Biochemist: Which surface does this nanobody cover on the antibiotic biosynthesis monooxygenase from Geodermatophilus obscurus?

The target sequence is MSFIQIVEMRSRDIEELEALYEKWERATEGTATLRRSILTRDRSDPHQVTVIAFFDSYEAAMQNSRLPETTALAEKAAALAEGPLAFRDLDVLDEHPGTTRVSP

The starting nanobody is EVQLVESGGGLVQAGESLRLSCAASGSISDFFQIGWYRQPPGKQREGVAAILGSGFTNYAESVKGRFAISKANAKNTVYLQMNSLRPEDTAVYYCKVYSPSGNYWGQGTQVTVSS

In silico complex, binder last:
């Protein structure tokens, strides 16, 4: 069952967070456990940051969470955050591609 | 399954200190984050302080410099030292463990700070 982890945090250091997550993505590129990650900023509260990470399963996400690169990311993100990170572990029940798919 | 029990809450006057404890029924040596959260009267739950598996700590801006989180591994217990308490710190305080086996919440302990 596909799995999504959502990580929420408050931070005033968004550029540093962007660089940190970009570095982590490059460092974990090619690992079979991470399919995609998305870094976002709330439109109404620009210090509210949300990361959405996609995995093939909960087990794949737990393998990723134990990587040294991910452990280092968690510490560095916490240093840029104001307070605890919030984690939501989500099983994907259904997924619809959308009707606006574009082919070249 | 890990059960978490908070204790150490009570009624205090502004400027006083309290120390909250969160005792775990099972081992909490393998965890991603342990945090303290609070729910003020009529408000949503908010994050207060966290300690990561590495020992790194961080704090909400409103409590930085006044609160300190720590963990006693031998006792399977996490603490929140709360100094210079203010009426706005009045809330039910919860501990939460995020680990490979899941997310676990305690039942909460009431802290009331009177002026």
């Amino acid at each position: 069952m596909s799995f999504i982890q959502i990580v929420e945090m408050r931070s005033r250091d968004i550029e540093e967070l962007e660089a940190l997550y970009e570095k982590w993505e490059r460092a974990t590129e090619g690992t079979a456990t991470l399919r995609r990650s998305i870094l976002t900023r709330d439109r109404s509260d620009p210090h509210q940051v949300t990361v959405i990470a996609f995995f093939d399963s909960y087990e794949a996400a737990m393998q990723n969470s134990r990587l040294p690169e991910t452990t280092a990311l968690a510490e560095k993100a916490a240093a840029l955050a104001e307070g605890p990170l919030a984690f939501r572990d989500l099983d994907v029940l259904d997924e619809h591609p959308g009707t606006t798919r574009v082919s070249p | 399954e890990v059960q978490l029990v908070e204790s150490g809450g009570g009624l205090v006057q502004a400027g006083e200190s309290l120390r909250l404890s969160c005792a775990a029924s099972g081992s909490i040596s393998d965890f991603f984050q342990i945090g303290w959260y609070r729910q003020p009267p009529g408000k949503q739950r908010e994050g207060v302080a966290a300690i990561l598996g590495s020992g790194f700590t961080n704090y909400a801006e409103s409590v930085k410099g006044r609160f300190a989180i720590s963990k006693a591994n031998a006792k399977n217990t996490v603490y929140l030292q709360m100094n210079s308490l203010r009426p706005e710190d009045t809330a039910v305080y919860y501990c939460k463990v995020y680990s490979p086996s899941g997310n676990y919440w305690g039942q909460g302990t009431q802290v009331t700070v009177s002026s």

Structural biologist: It spans helical patches around the target's Met62 and Ala78, the loop at Gly83 and Pro84, and the strand carrying Phe87 and Asp89. Numbering is sequential along each chain, with no antibody scheme. Structures and binding effects alike are computed and may be mistaken.

Biochemist: Every swap is in the nanobody, and the best design so far is the parent sequence. What does p.Tyr59His do?

Structural biologist: Tyr59 in CDR2 makes a backbone-to-backbone hydrogen bond with target Gly83. Predicted affinity is about unchanged, so the parent stays. His59 only grazes Gly83, suggesting tyrosine contributes little special.

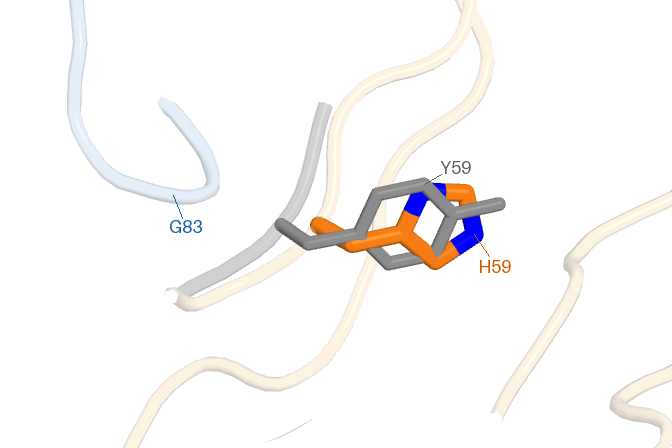
The p.Tyr59His swap beside target Gly83, with the old side chain gray, the new orange and target residues blue. The close-ups each come from a single predicted structure, whose polar contacts are dashed; a bond that most other predictions lack is treated as absent in the text.

Biochemist: And p.Leu52Phe, p.Asn58Trp and p.Asn103Tyr together?

Structural biologist: In CDR2, Leu52 rests on target Ala74 and Ala78, and Asn58 hydrogen-bonds to the Ala78 and Gly83 backbone. Asn103 in CDR3 brushes target Asp89. Computed binding goes down sharply. No reliable pose emerges; the larger rings may not fit.

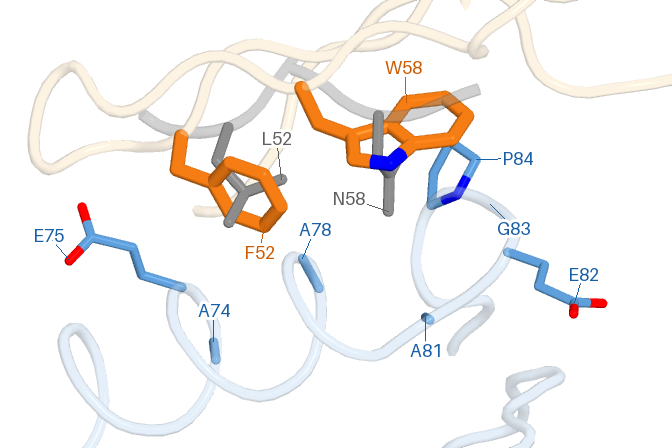
Swaps p.Asn58Trp and p.Leu52Phe near target Ala74, Ala78 and Gly83.

Biochemist: What about p.Asn58Gly, p.Lys96Arg and p.Gly102Tyr?

Structural biologist: Asn58 has those backbone bonds; in CDR3, Lys96 skims target Phe87 and Gly102 has no lasting contact. This mutant is inferior by the score. Arg96 bonds to the Phe87 backbone, Tyr102 finds no partner, and nanobody Phe32 leaves target Met62 and Ser65 for Phe87. Gly58 loses the asparagine's bonds, a likely cost.

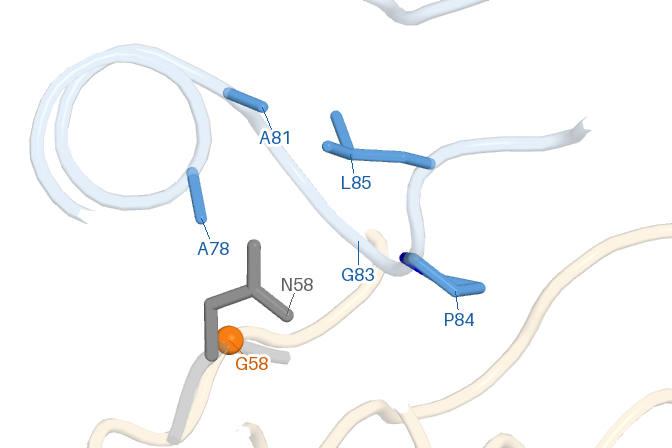
The p.Asn58Gly swap near target Ala78 and Gly83.

Biochemist: How does p.Phe56His with p.Asn58Arg fare?

Structural biologist: Phe56 in CDR2 covers target Glu75, Ala78 and Ala79, beside Asn58's bonds. Predicted affinity decreases greatly. The complex cannot be placed confidently, perhaps because both nonpolar packing and a compact polar fit are disturbed.

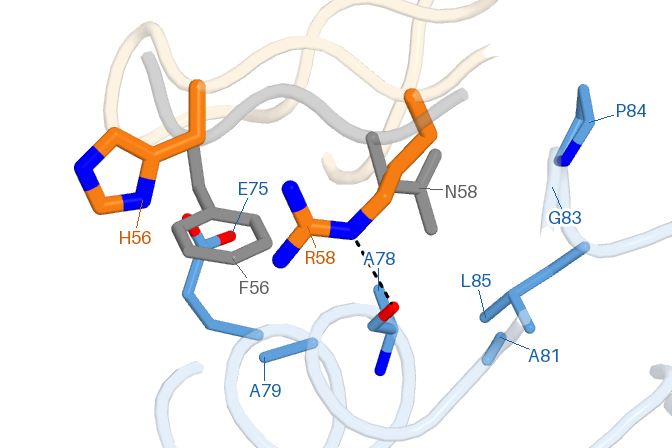
Swaps p.Asn58Arg and p.Phe56His near target Glu75, Ala78 and Gly83.

Biochemist: And p.Phe56Pro with p.Pro100Thr?

Structural biologist: Phe56 lies on that helix, while the backbone of Pro100 in CDR3 bonds to target Tyr58. Computed binding goes down. Neither replacement holds a contact, and nanobody Tyr98 trades its bond to target Gln5 for one to the Phe87 backbone. Uncovering the helix probably contributes.

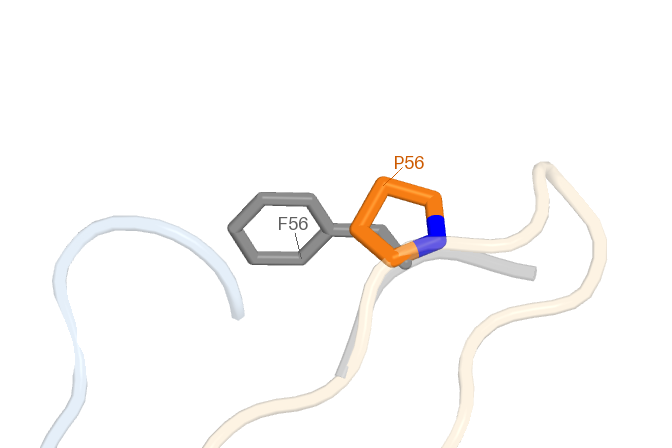
The p.Phe56Pro swap, with the old binder laid onto the new pose and no target residue near enough to draw.

Biochemist: What happens with p.Ala50Pro, p.Tyr59Lys and p.Tyr98Gln?

Structural biologist: Ala50 in CDR2 touches target Pro84, and Tyr59 bonds to Gly83. Tyr98 in CDR3 hydrogen-bonds to target Gln5 and Asp89 and lies against Phe87. The mutant is far inferior by the score. With no dependable pose, I can only suspect that proline distorts its strand or that the tyrosine at 98 is missed.

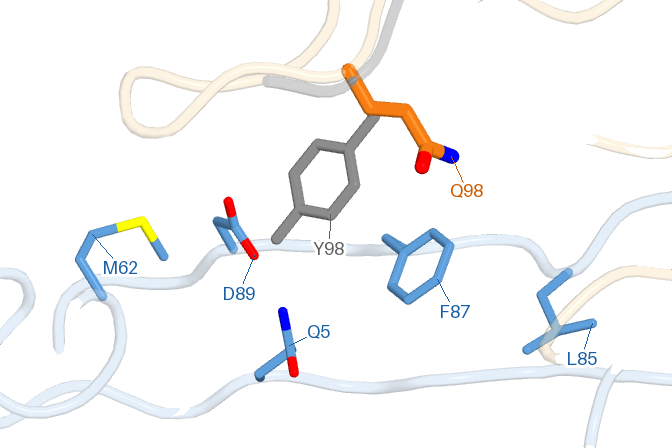
The p.Tyr98Gln swap, laid onto the earlier design's pose, near target Gln5, Phe87 and Asp89.

Biochemist: Suppose p.Tyr98Gln comes with p.Phe32Trp.

Structural biologist: Tyr98 links target Gln5, Phe87 and Asp89, and Phe32 in CDR1 sits against target Met62 and Ser65. Predicted affinity decreases. Trp32 keeps those partners, while Gln98 holds only Phe87, so the lost bonds to Gln5 and Asp89 are the likelier cause.

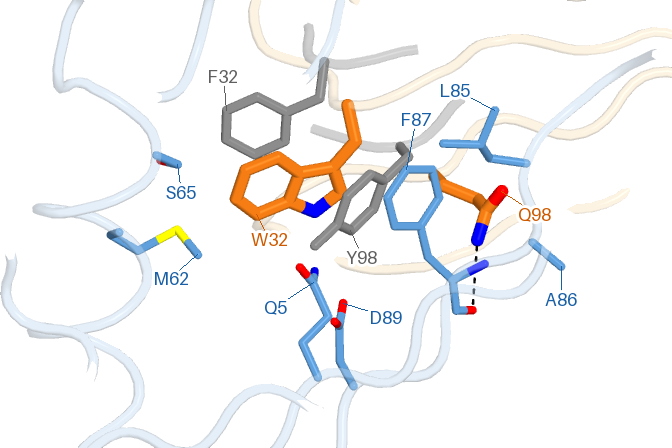
Swaps p.Tyr98Gln and p.Phe32Trp near target Gln5, Met62, Phe87 and Asp89.

Biochemist: What about p.Ala50Gly alone?

Structural biologist: The alanine's methyl presses on target Pro84. Computed binding goes up, and this becomes the parent sequence. Gly50 hardly touches Pro84, so removing the methyl may give the target loop room to settle.

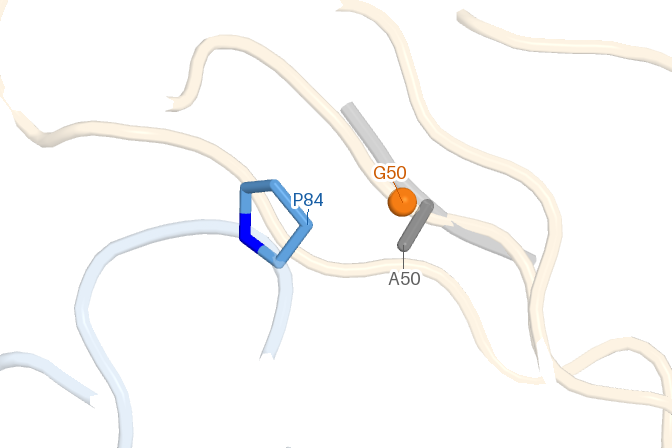
The p.Ala50Gly swap beside target Pro84.

Biochemist: And p.Gln33Trp, p.Phe56Asn and p.Tyr98Met?

Structural biologist: Gln33 in CDR1 contacts target Pro84, Leu85 and Phe87, bonding to the Leu85 backbone. Phe56 covers the helix, and Tyr98 bonds to Gln5 and Asp89. Predicted affinity decreases steeply. Trp33 and Met98 still pack but lose those bonds, and Asn56 loses the helix. The losses probably add up.

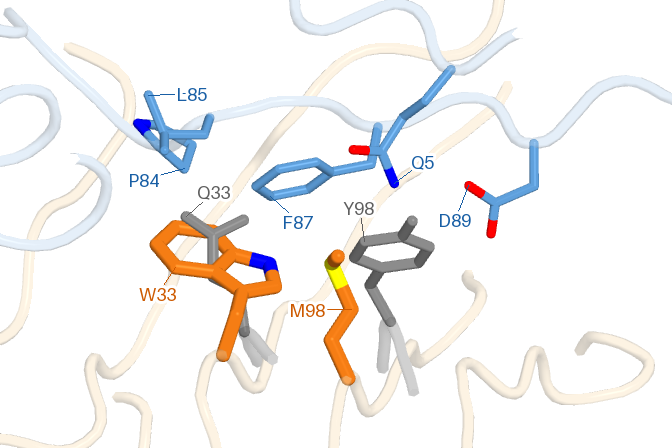
Swaps p.Gln33Trp and p.Tyr98Met near target Gln5, Leu85, Phe87 and Asp89.

Biochemist: How about p.Ile34Val, p.Tyr59His and p.Pro100Phe?

Structural biologist: Ile34 in CDR1 has no stable target contact; Tyr59 and Pro100 bond through their backbones to target Gly83 and Tyr58. This mutant is superior by the score and becomes the parent. Both bonds persist, Val34 stays out of contact, and Phe100 covers target Met62 and Ser65, while nanobody Phe32 leaves Met62. The new ring plausibly helps, though no mutant isolates it.

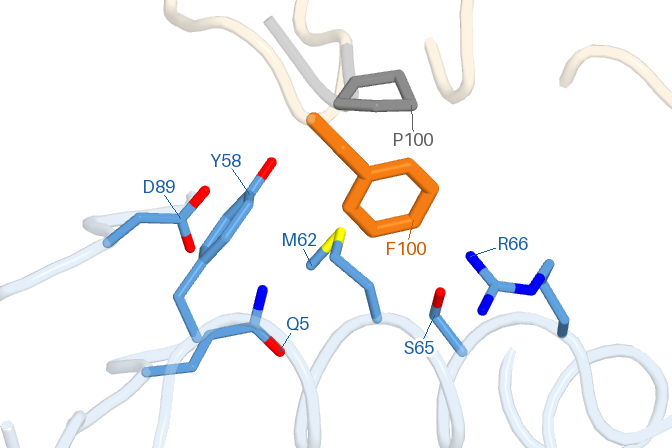
The p.Pro100Phe swap near target Tyr58, Met62 and Ser65.

Biochemist: What of p.Gln33Tyr, p.Tyr98Trp and p.Phe100Leu?

Structural biologist: Gln33 bonds to target Leu85, Tyr98 to Gln5 and Asp89, and Phe100 covers Met62 and Ser65. Computed binding goes down. Tyr33 keeps its bond, but Trp98 shifts to target Ala86 and Phe87, and Leu100 loses Ser65. Either change could be responsible.

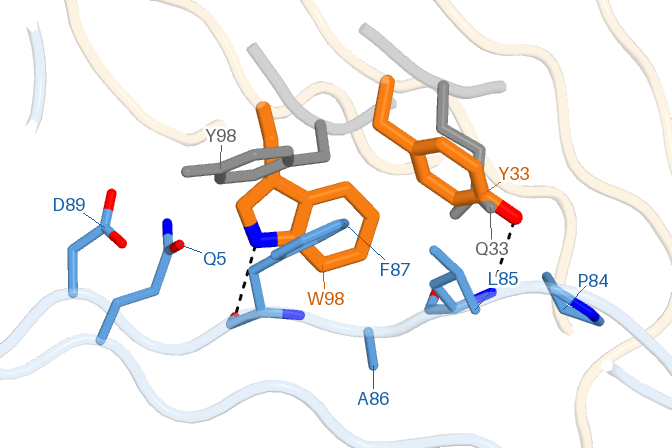
Swaps p.Gln33Tyr and p.Tyr98Trp near target Leu85, Ala86, Phe87 and Asp89.

Biochemist: And p.Gly50Ala in this parent?

Structural biologist: Gly50 only brushes target Pro84. Predicted affinity decreases markedly. Ala50 packs against Pro84, and nanobody Tyr98 loses target Gln5 and Asp89. The starting design had both the alanine and those bonds, so the methyl may nudge this parent out of position more.

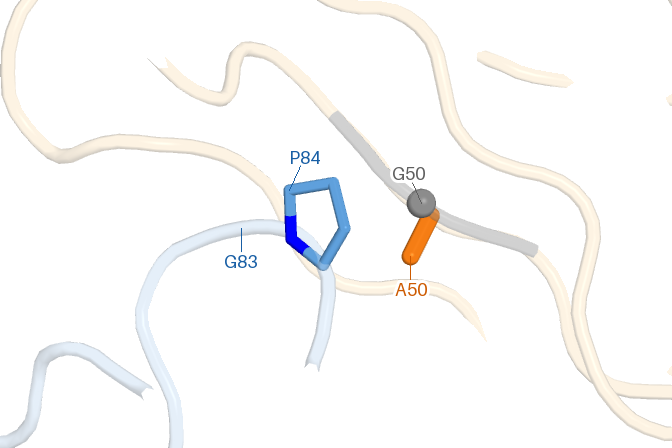
The p.Gly50Ala swap near target Gly83 and Pro84.

Biochemist: What does p.Leu52Ile do?

Structural biologist: Leu52 now rests on target Glu75 and Ala78. The mutant is about level by the score, and the parent stays. Ile52 keeps both contacts, so either aliphatic shape seems to fit.

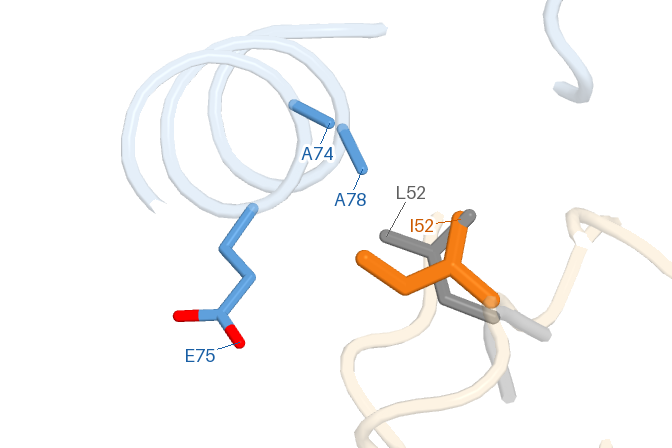
The p.Leu52Ile swap near target Ala74, Glu75 and Ala78.

Biochemist: And p.Asn58Arg by itself?

Structural biologist: Asn58 bonds to the backbone of target Ala78 and Gly83. Computed binding goes down a long way, and no trustworthy pose remains. Since mutants with glycine or tryptophan here also fall, the site probably needs a short amide that reaches the backbone without crowding it.

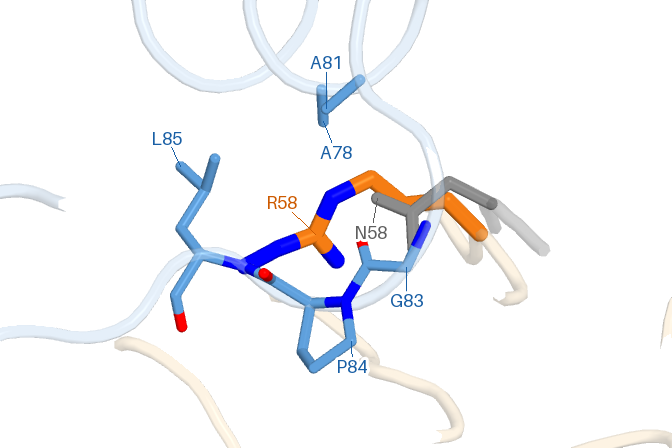
The p.Asn58Arg swap near target Ala78, Ala81 and Gly83.

Biochemist: What about p.Phe32Val, p.Gly35Met and p.Tyr98Lys?

Structural biologist: Phe32 now touches target Ala74 and Phe87, Gly35 in CDR1 grazes Pro84, and Tyr98 bonds to Gln5 and Asp89. The result is much inferior by the score. Val32 loses Ala74, Met35 presses on Pro84, and Lys98 forms a salt bridge with Asp89 but loses Gln5. The charge pair apparently cannot offset the other changes.

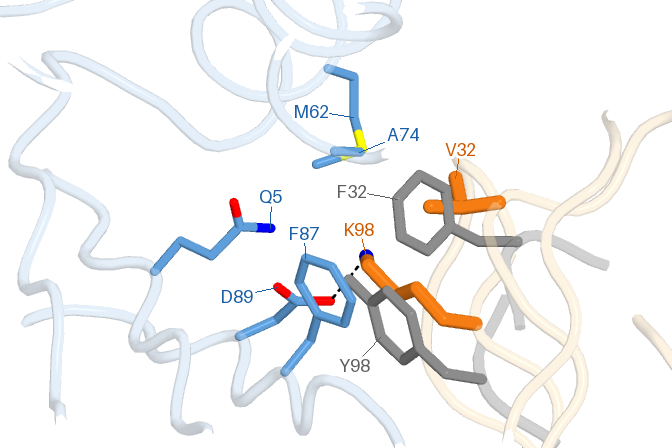
Swaps p.Tyr98Lys and p.Phe32Val near target Gln5, Ala74, Phe87 and Asp89.

Biochemist: And p.Gln33Trp with p.Gly50Asp?

Structural biologist: Both old residues border target Pro84, and Gln33 bonds to the Leu85 backbone. Predicted affinity decreases heavily. No pose is convincing; bulk and charge beside the nonpolar proline may be hard to accommodate.

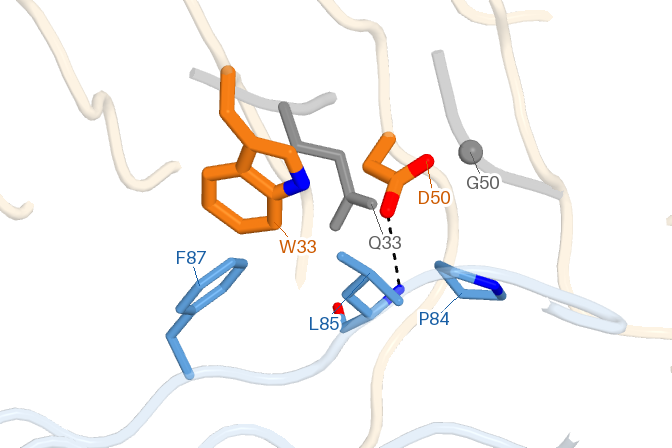
Swaps p.Gln33Trp and p.Gly50Asp near target Pro84, Leu85 and Phe87.

Biochemist: How do p.Ser54Ile, p.Lys96Tyr and p.Asn103His fare?

Structural biologist: Ser54 in CDR2 hydrogen-bonds to target Glu75, Lys96 skims Ala86, and Asn103 bonds to the Phe87 backbone. Computed binding goes down substantially. His103 keeps its bond, Ile54 and Tyr96 hold no contact, and nanobody Leu52 loses Glu75. Removing the serine hydroxyl from that carboxylate is a plausible cause.

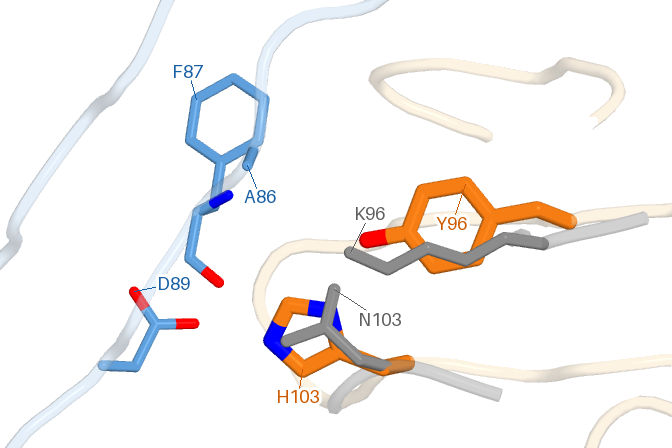
Swaps p.Asn103His and p.Lys96Tyr near target Ala86, Phe87 and Asp89.

Biochemist: And p.Phe56Ile with p.Ser101Gly?

Structural biologist: Phe56 now touches only target Glu75, and Ser101 in CDR3 has no settled contact. Predicted affinity increases, making this the parent. Ile56 covers target Glu75, Ala78 and Ala79, and the Gly101 backbone bonds to Asp89. Nanobody Phe100 gives up its bond to target Tyr58 but packs against it, Phe3 and Ala61. A snugger helix fit and a more flexible CDR3 could both contribute.

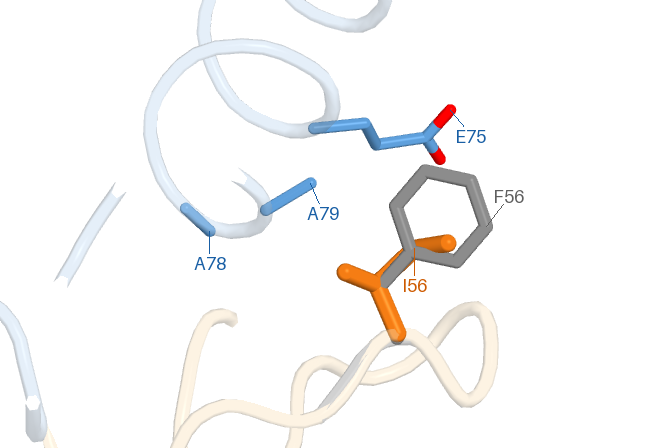
The p.Phe56Ile swap near target Glu75, Ala78 and Ala79.

Biochemist: Which design comes out best overall?

Structural biologist: That one, carrying p.Ile34Val, p.Ala50Gly, p.Phe56Ile, p.Tyr59His, p.Pro100Phe and p.Ser101Gly. It is far superior to the start by the score, with a confidently modelled interface.

Its sequence is EVQLVESGGGLVQAGESLRLSCAASGSISDFFQVGWYRQPPGKQREGVAGILGSGITNHAESVKGRFAISKANAKNTVYLQMNSLRPEDTAVYYCKVYSFGGNYWGQGTQVTVSS

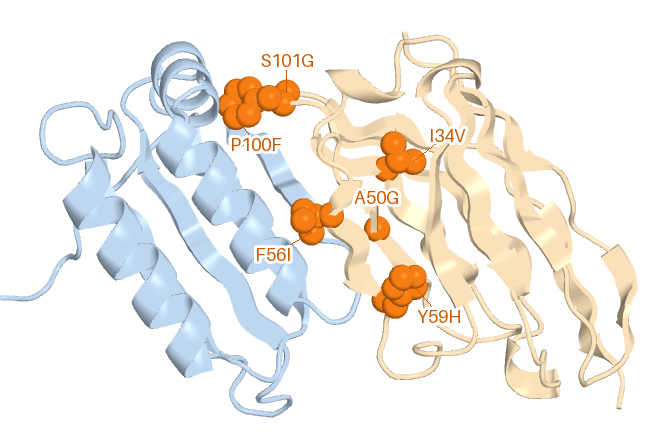
The whole final complex, with the target pale blue, the binder pale orange and side chains that differ from the start as orange spheres.

Biochemist: So what does this target want from a binder?

Structural biologist: The predictions favor nanobody Asn58 and Gln33 bonding to exposed target backbone, at Ala78, Gly83 and Leu85, with Gly50 leaving room for Pro84. On the helix carrying target Glu75, they favor leucine or isoleucine at nanobody position 52, isoleucine at 56 and a hydroxyl at 54. In CDR3, they favor Tyr98 linking target Gln5, Phe87 and Asp89, Phe100 filling the patch around Met62, and Gly101 offering its backbone to Asp89.

They disfavor crowding target Pro84, replacing nanobody Asn58 or Tyr98, and putting a polar residue or proline at 56. The evidence is firmest for positions 50 and 58, where single swaps isolate the effect; most other preferences are inferred from swaps made together.